# Designing a helical minibinder against an integrase N-terminal domain

The starting design is a 93-residue minibinder that lays two helices against its target, a bacterial integrase SAM-like N-terminal domain-containing protein. Every structure here is computed, and every verdict on binding comes from a prediction rather than an experiment.

Target sequence: MNEQKQLSEVIDLWKIDKKQYVKKSSFSAYTLLIENHLLPNFGNKIAIEEADVQNFVFQKLETGLSHKTIKDILIVLKMILKFGAKNKWLQYTPFDIQFPTEREKHTIEVLTKSDQKK

Starting binder: DDEDEEIDAKMKKTFKRYLRESLQEFRREFRRMRRELRSGSLSREDRRRLRRESERYLRMLEKMLARVDDEDEELIEEIKETMKEAEEVLRMA

In silico complex, binder last:
Amino acid sequence: MNEQKQLSEVIDLWKIDKKQYVKKSSFSAYTLLIENHLLPNFGNKIAIEEADVQNFVFQKLETGLSHKTIKDILIVLKMILKFGAKNKWLQYTPFDIQFPTEREKHTIEVLTKSDQKK
Amino acid sequence: DDEDEEIDAKMKKTFKRYLRESLQEFRREFRRMRRELRSGSLSREDRRRLRRESERYLRMLEKMLARVDDEDEELIEEIKETMKEAEEVLRMA
Repeated sequence: MNEQKQLSEVIDLWKIDKKQYVKKSSFSAYTLLIENHLLPNFGNKIAIEEADVQNFVFQKLETGLSHKTIKDILIVLKMILKFGAKNKWLQYTPFDIQFPTEREKHTIEVLTKSDQKK
Repeated sequence: DDEDEEIDAKMKKTFKRYLRESLQEFRREFRRMRRELRSGSLSREDRRRLRRESERYLRMLEKMLARVDDEDEELIEEIKETMKEAEEVLRMA
């Protein structure tokens, strides 16, 4: 049984592994999404809860990212979590994340102006 | 595996979409911050909070600039223009 690791530690190991197999431009894209979205929100966590990911999605919708971009960020998160679980550094349970409809985006944007404690 | 290779190949397109969306969001936020700063009604604590927020955006922009393909001259210029807006907020705050 391996010692549990924070997501930031799993990410470091994942990057070392992934760098060997991908084009430099793709690796740069992964790195940027990780540094701007995954590390600030999940880096110090040893367990990623579905509620945390759901809150992350609502937060990013409020910043104006599209559903497609957020779903791609979640794909990267899942790749890292599966890697960590395969190596027994963390537990991963698949999450079921809900995205609001296009009309609901207007309501979310209005709400973000009152939420400054990020 | 083959699914991972497909995702890897898509990441360059995802990267550009993400950058453009992020730049739009950052510019909206910088316009909001400038309006608040011009209003003259912000407390000293609020000004410090806006400064820290703008510094965070500037760091994100610097990372974007470091990772953008050298051939994407338009995207590089958009990032640099957005960085100038962040620096303006810092000067006002």

Helix 1 makes most of the contacts. It runs from Ile7, beside the target's Ile75 and Met79, through Met11, Phe15 and Tyr18, to Glu25, beside the target's Thr63. Helix 2 brings Met60, Met64 and Arg67 against the target helix that carries Leu32, Glu35 and Asn36.

Each variant is one mutation of the binder, compared with the incumbent, the best design so far.

## The N-terminal end of helix 1

What happens when Ile7 is changed to Leu?

Prediction: binding is stronger. Ile7 rests against the target's Ile75 and Met79, whereas Leu keeps Met79 and exchanges Ile75 for Tyr30. The residues are isomers, so shape probably matters: Leu branches farther from the backbone and also suits a helix better. Leu7 is carried forward.

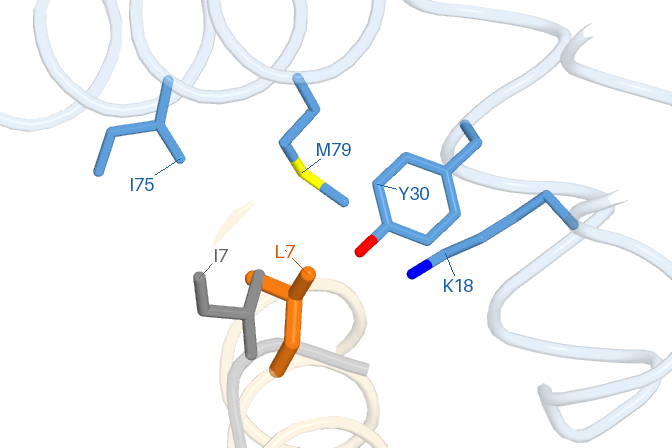
Ile7 to Leu, with the old side chain gray, the new one orange, and target Lys18, Tyr30, Ile75 and Met79 blue. The close-ups each come from a single predicted structure, whose polar contacts are dashed; a bond that most other predictions lack is treated as absent in the text.

How does Asp4 to Gln fare?

Prediction: affinity falls sharply. Asp4 has no steady partner in the incumbent, yet with Gln the model cannot place the binder reliably. The contacts do not explain this, though losing a negative charge near the start of a helix may contribute.

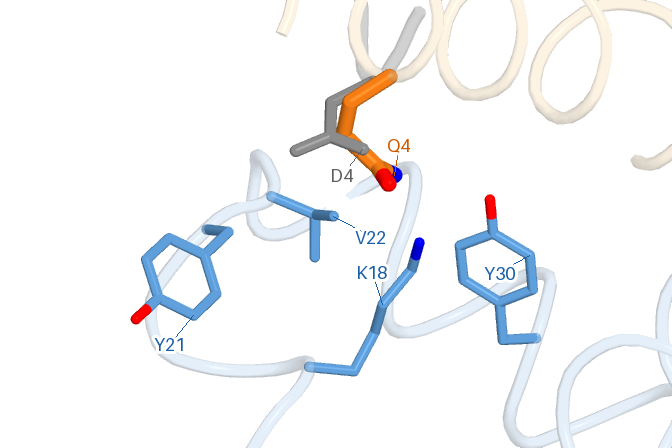
Asp4 to Gln, shown with target Lys18, Tyr21, Val22 and Tyr30.

And Asp8 to Thr?

Prediction: binding is much weaker. In this incumbent Asp8 only grazes the target's Ser26, and the variant has no dependable docked position. In the starting design, however, Asp8 pairs with target Lys18 and hydrogen-bonds to target Tyr30, so its carboxylate may matter more than this model shows.

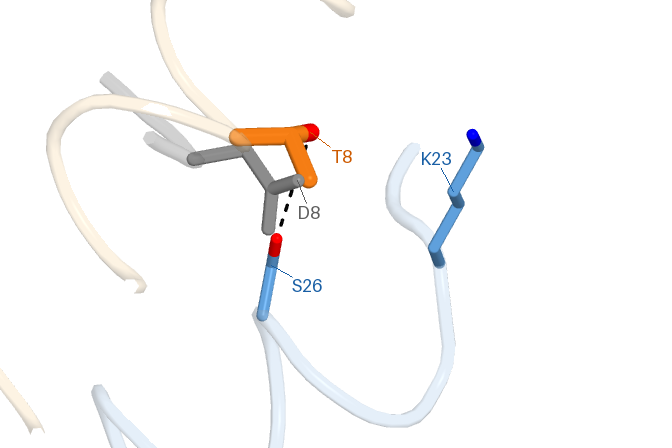
Asp8 to Thr, shown with target Lys23 and Ser26.

## Around the target's Asn36

What does Tyr18 to Trp do?

Prediction: the mutation is very harmful. Tyr18 nestles against the target's Leu33, His37 and Thr69 and hydrogen-bonds to its Asn36. With Trp, no convincing complex emerges. The larger ring, which lacks the hydroxyl, probably fits this partly polar site poorly.

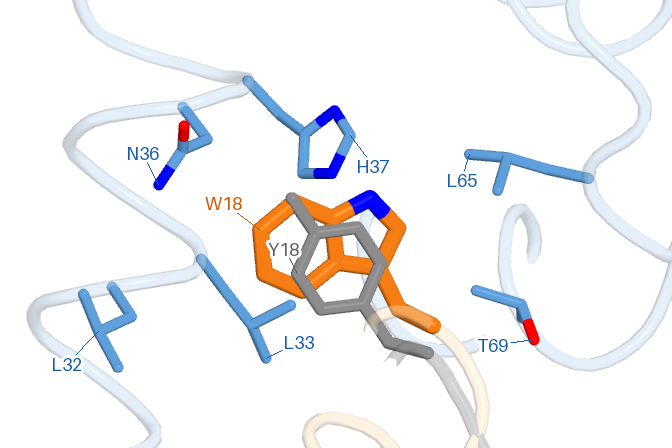
Tyr18 to Trp, shown with target Leu32, Leu33, Asn36, His37, Leu65 and Thr69.

On helix 2, what follows from Lys63 to Asn?

Prediction: affinity increases greatly. Lys63 makes no lasting contact, but Asn lies against the target's Glu35 and hydrogen-bonds to its Asn36. Elsewhere, binder Met60 gains a backbone hydrogen bond to that Asn36, Glu3 meets target Ile75, and Asp4 forms a salt bridge with target Lys82. A short amide seems to suit this spot better than a long, mobile amine, and may help seat the whole binder. The variant, with Leu7 and Asn63, becomes the incumbent.

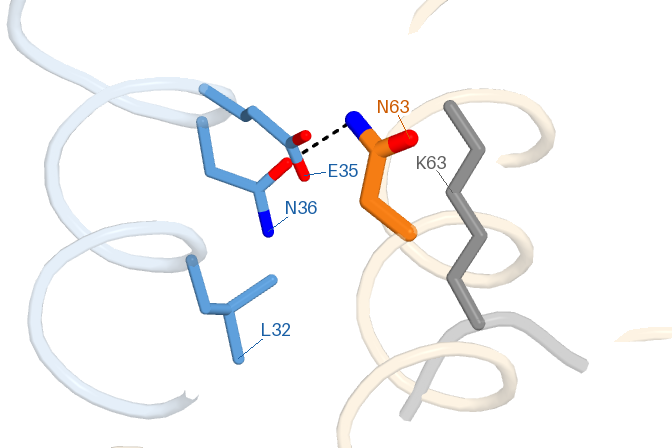
Lys63 to Asn, shown with target Leu32, Glu35 and Asn36.

## Along the target helix bearing Asp72 and Lys78

Where does Thr14 to Ser leave the design?

Prediction: binding is weaker. Both residues hydrogen-bond to the target's Asp72, but only Thr also presses against it. Binder Glu3 and Asp4 lose their links to target Ile75, Lys78 and Lys82 as well. The methyl group of Thr apparently adds a steadying fit that a hydroxyl alone cannot.

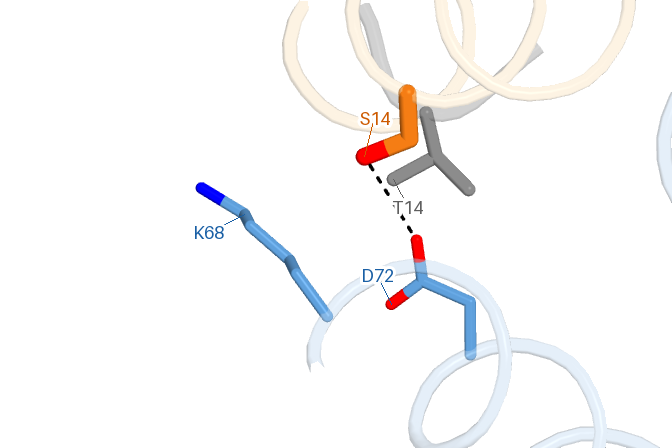
Thr14 to Ser, shown with target Lys68 and Asp72.

What about Glu3 to Asp?

Prediction: affinity decreases. Glu3 lies along the target's Ile75 and forms a salt bridge with its Lys78. Asp holds neither, and binder Asp4 lets go of target Lys82. The charge is unchanged, so the shorter side chain probably falls short of its partners.

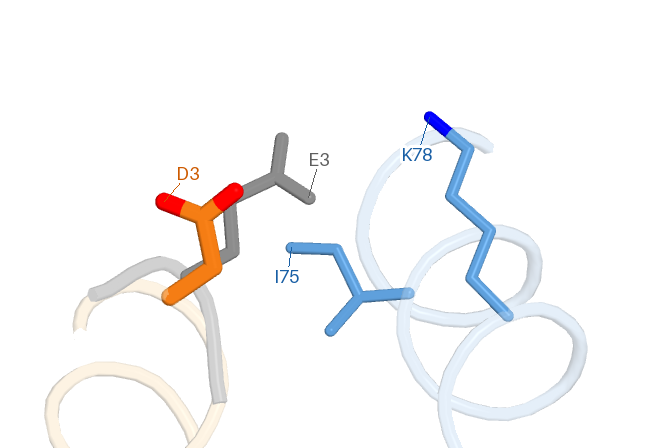
Glu3 to Asp, shown with target Ile75 and Lys78.

## The borders of the interface

How does the design respond to Met60 to Ile?

Prediction: binding weakens greatly. Met60 leans on the target's Asn36 and makes a backbone hydrogen bond with it, while Ile merely brushes Asn36 and neighboring Glu35. Helix 1 rearranges its contacts too: Tyr18 replaces Thr14 in hydrogen bonding to target Asp72, and Ser22 bonds to target Asn36. Ile may lack the reach and flexibility of Met.

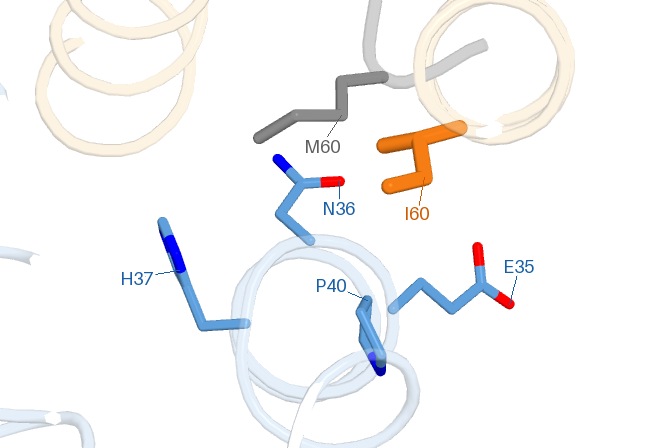
Met60 to Ile, shown with target Glu35, Asn36, His37 and Pro40.

What comes of Glu21 to Tyr?

Prediction: this is strongly harmful. Glu21 sits against the target's Leu65 and Ser66, hydrogen-bonding to the backbone and side chain of Ser66 and to Thr69. Tyr finds no stable partner, the binder shifts, and its Thr14 leaves target Asp72. A carboxylate can accept hydrogen bonds from several directions, a role that a bulky phenol seems unable to fill.

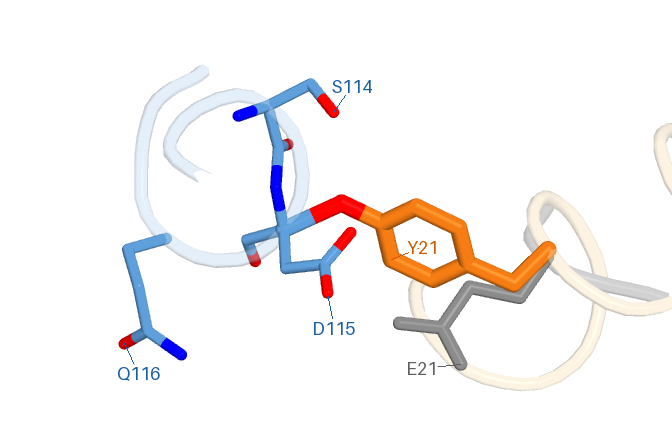
Glu21 to Tyr, with the old binder laid onto the new pose and target Ser114, Asp115 and Gln116 drawn.

What is the effect of Glu3 to Arg?

Prediction: affinity drops steeply. Arg keeps neither of Glu's contacts with the target's Ile75 and Lys78, and the bridge from binder Asp4 to target Lys82 disappears. Arg has ample length, but its positive charge is probably unwelcome near these lysines. Together with the Asp variant, this suggests that both reach and negative charge count.

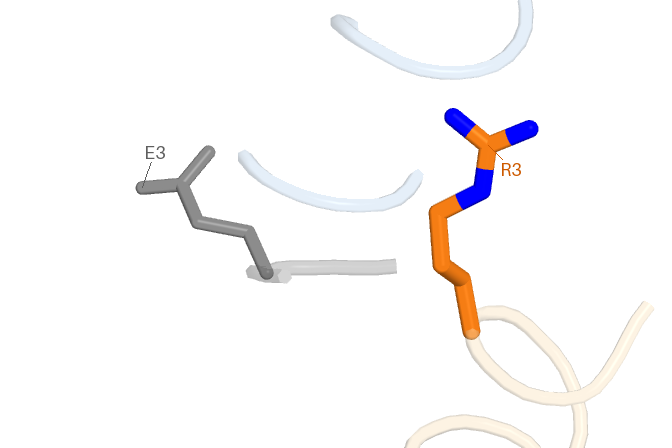
Glu3 to Arg, with the old binder laid onto the new pose and no target residue near enough to draw.

How does Arg67 to Tyr turn out?

Prediction: binding is far weaker. Tyr covers the target's Ser28, Thr31 and Leu32 as Arg does, but the salt bridge to target Glu35 becomes a hydrogen bond. Binder Asn63 no longer lies against that Glu35, and Met60 loses its backbone bond to target Asn36. The charge pair may help hold helix 2 in place.

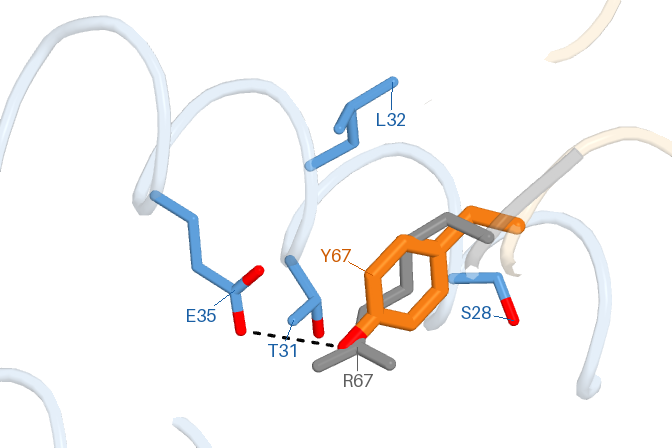
Arg67 to Tyr, shown with target Ser28, Thr31, Leu32 and Glu35.

## The nonpolar and aromatic contacts

What does Leu7 to Tyr bring?

Prediction: a large decrease in affinity. Tyr retains Leu's contacts in this incumbent, the target's Tyr30, Asp72, Ile75 and Met79, and adds a hydrogen bond to Asp72. Binder Asp8 gains contacts too. However, binder Thr14 loses its own bond to that Asp72, and Glu3 and Asp4 part from target Ile75 and Lys82. The ring may displace its neighbors, costing more than the new bond provides.

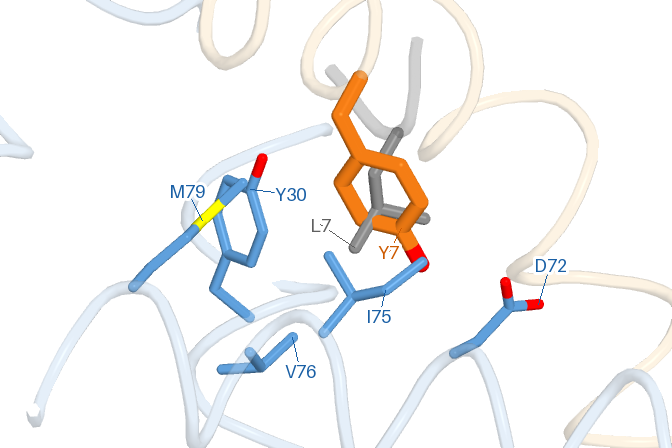
Leu7 to Tyr, shown with target Tyr30, Asp72, Ile75, Val76 and Met79.

And if the mutation is Met60 to Ala?

Prediction: binding is greatly weakened. Ala scarcely reaches the target's Asn36, and the backbone hydrogen bond is gone. Binder Tyr18 also slips off target Leu32, and Glu21 fits less closely against target Ser66. Ile and Ala both have a backbone available for that bond, so the long Met side chain probably helps to position it.

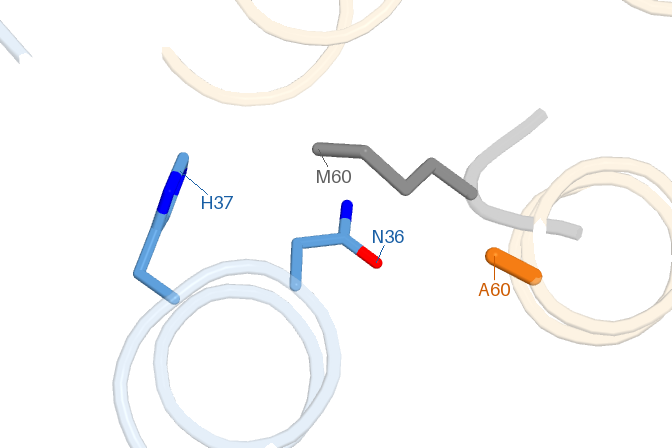
Met60 to Ala, shown with target Asn36 and His37.

What results from Tyr18 to Ile?

Prediction: affinity is much lower. Ile still touches the target's Leu32, Leu33 and Thr69, but loses contact with its His37 and cannot reproduce the hydrogen bonds to His37 and Asn36. Binder Glu3 and Asp4 also lose their salt bridges. Considering Trp as well, the site seems to need a ring of Tyr's size with a polar tip.

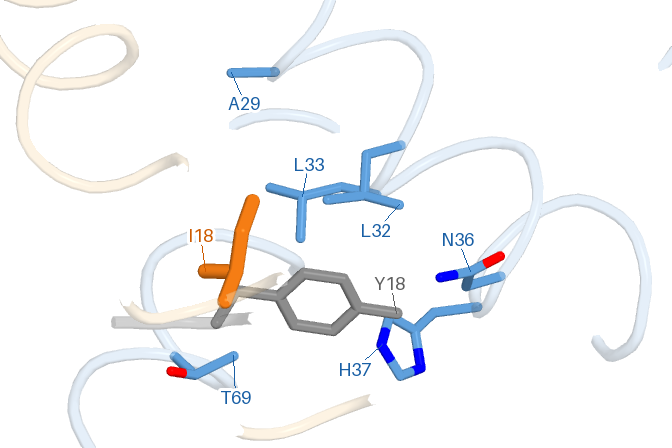
Tyr18 to Ile, shown with target Ala29, Leu32, Leu33, Asn36, His37 and Thr69.

How about Met11 to Tyr?

Prediction: the change does substantial harm. Met11 spreads across the target's Ser26, Ala29 and Tyr30, while Tyr keeps only Ala29. Binder Leu7 leaves target Met79, and Asp8 trades its salt bridge with target Lys18 for a hydrogen bond to Ser26. A flexible chain probably follows this surface better than a rigid ring.

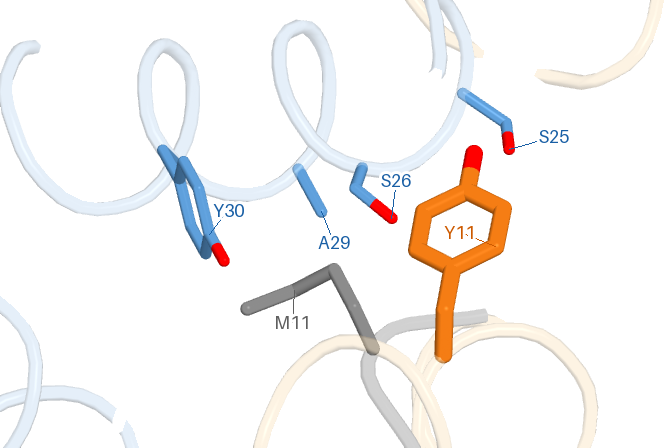
Met11 to Tyr, shown with target Ser25, Ser26, Ala29 and Tyr30.

What happens with Met64 to Val?

Prediction: binding becomes much weaker. Met64 rests on the target's Leu32, which Val hardly meets. Contacts along helix 1 are reshuffled, with Glu3, Asp4 and Leu7 each losing a partner while others gain one. Val is probably too short to span the gap, and it is also less suited to a helix.

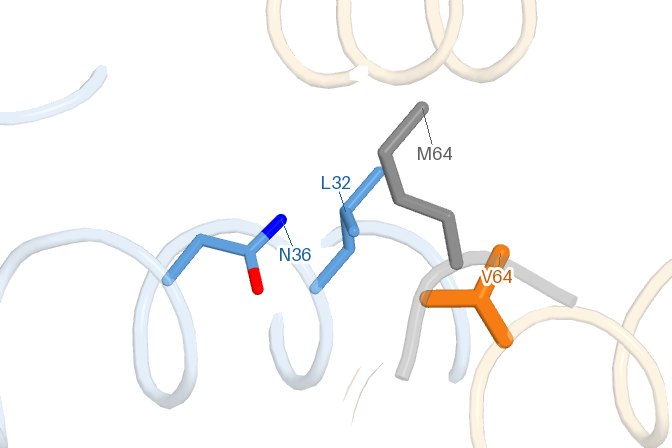
Met64 to Val, shown with target Leu32 and Asn36.

## The middle and far end of helix 1

What is the outcome of Glu25 to Phe?

Prediction: affinity increases. Both side chains lie against the target's Thr63, so the contacts alone do not explain the gain. Glu makes no salt bridge here, and a nonpolar ring may cover the threonine more favorably. Phe25 joins Leu7 and Asn63 in the incumbent.

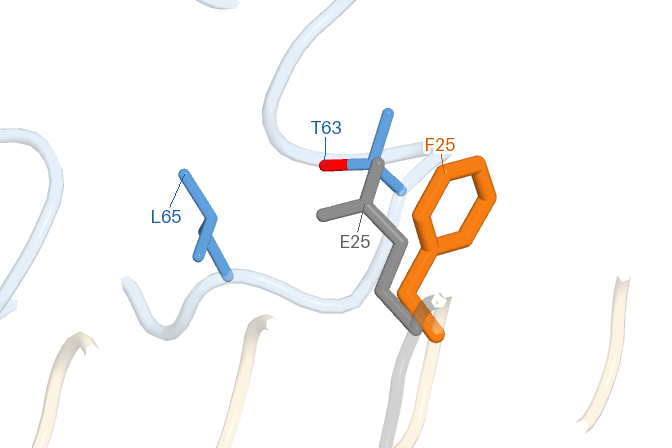
Glu25 to Phe, shown with target Thr63 and Leu65.

What does Arg32 to Glu change?

Prediction: the mutation is harmless, leaving binding about the same. Neither side chain has a steady contact with the target, which probably explains why the charge can be reversed. With no clear gain, the incumbent keeps Arg32.

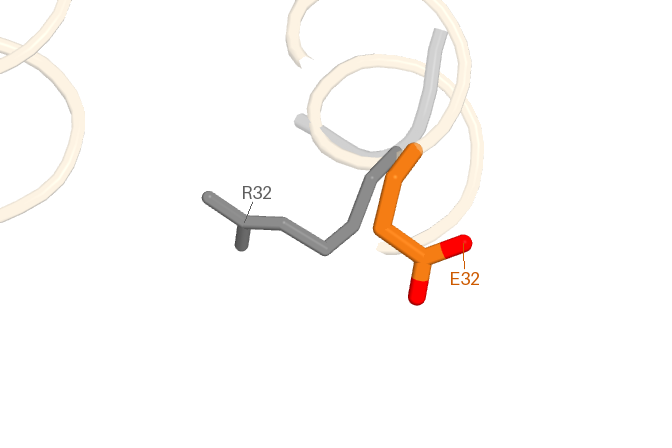
Arg32 to Glu, with no target residue close enough to draw.

And what of Phe15 to Ala?

Prediction: affinity decreases greatly. Phe15 covers the target's Ala29 and Leu32, whereas Ala reaches only Ala29. Binder Asp8 and Met11 pick up contacts, but Asp1 and Glu3 lose their salt bridges to target Lys82 and Lys78. Removing the ring probably leaves a gap in the middle of the interface.

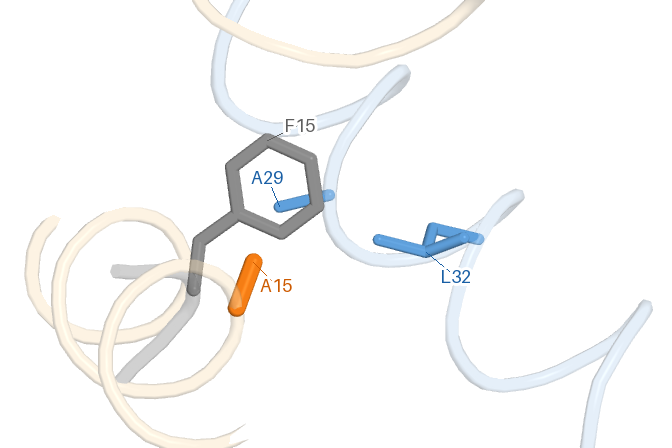
Phe15 to Ala, shown with target Ala29 and Leu32.

## The resulting complex

The best design overall carries Ile7 to Leu, Lys63 to Asn and Glu25 to Phe. Its predicted binding is far stronger than that of the starting design, and its interface is modelled with confidence.

Final binder: DDEDEELDAKMKKTFKRYLRESLQFFRREFRRMRRELRSGSLSREDRRRLRRESERYLRMLENMLARVDDEDEELIEEIKETMKEAEEVLRMA

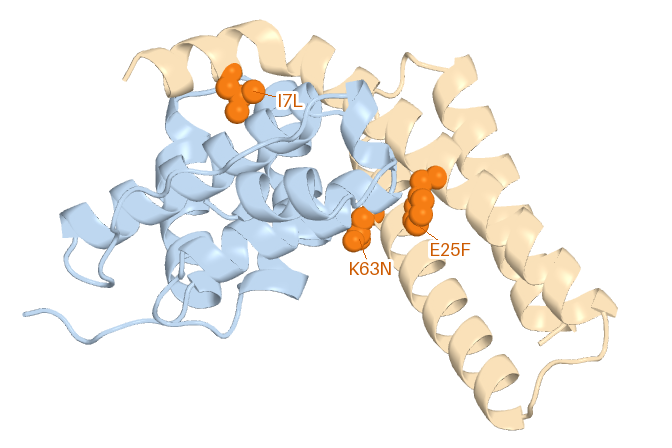
The final complex, with the target pale blue, the binder pale orange, and side chains that differ from the start as orange spheres.

## What this target wants from a binder

The predictions favor a closely fitted nonpolar strip. On the binder, this means Leu7 against target Tyr30, Ile75 and Met79, flexible Met11 over target Ala29 and Tyr30, and Phe15 and Met64 on target Leu32. At the edge, Phe25 is preferred to Glu beside target Thr63.

Around that strip, they favor polar groups with the right reach. Binder Tyr18, Asn63 and the backbone of Met60 converge on target Asn36, with Tyr18 also bonding to target His37. Binder Thr14 meets target Asp72, and Glu21 engages target Ser66 and Thr69. Charges are best kept complementary: the binder's acidic Glu3, Asp4 and Asp8 face target Lys78, Lys82 and Lys18, while its Arg67 faces target Glu35.

The predictions argue against Tyr at binder positions 7, 11, 21 and 67, and against Trp or Ile at 18. They also disfavor shorter side chains at 3, 14, 15, 60 and 64, and giving up the negative charge at 3, 4 or 8. A new hydrogen bond is best judged across the whole interface, since it can come with the loss of established contacts elsewhere.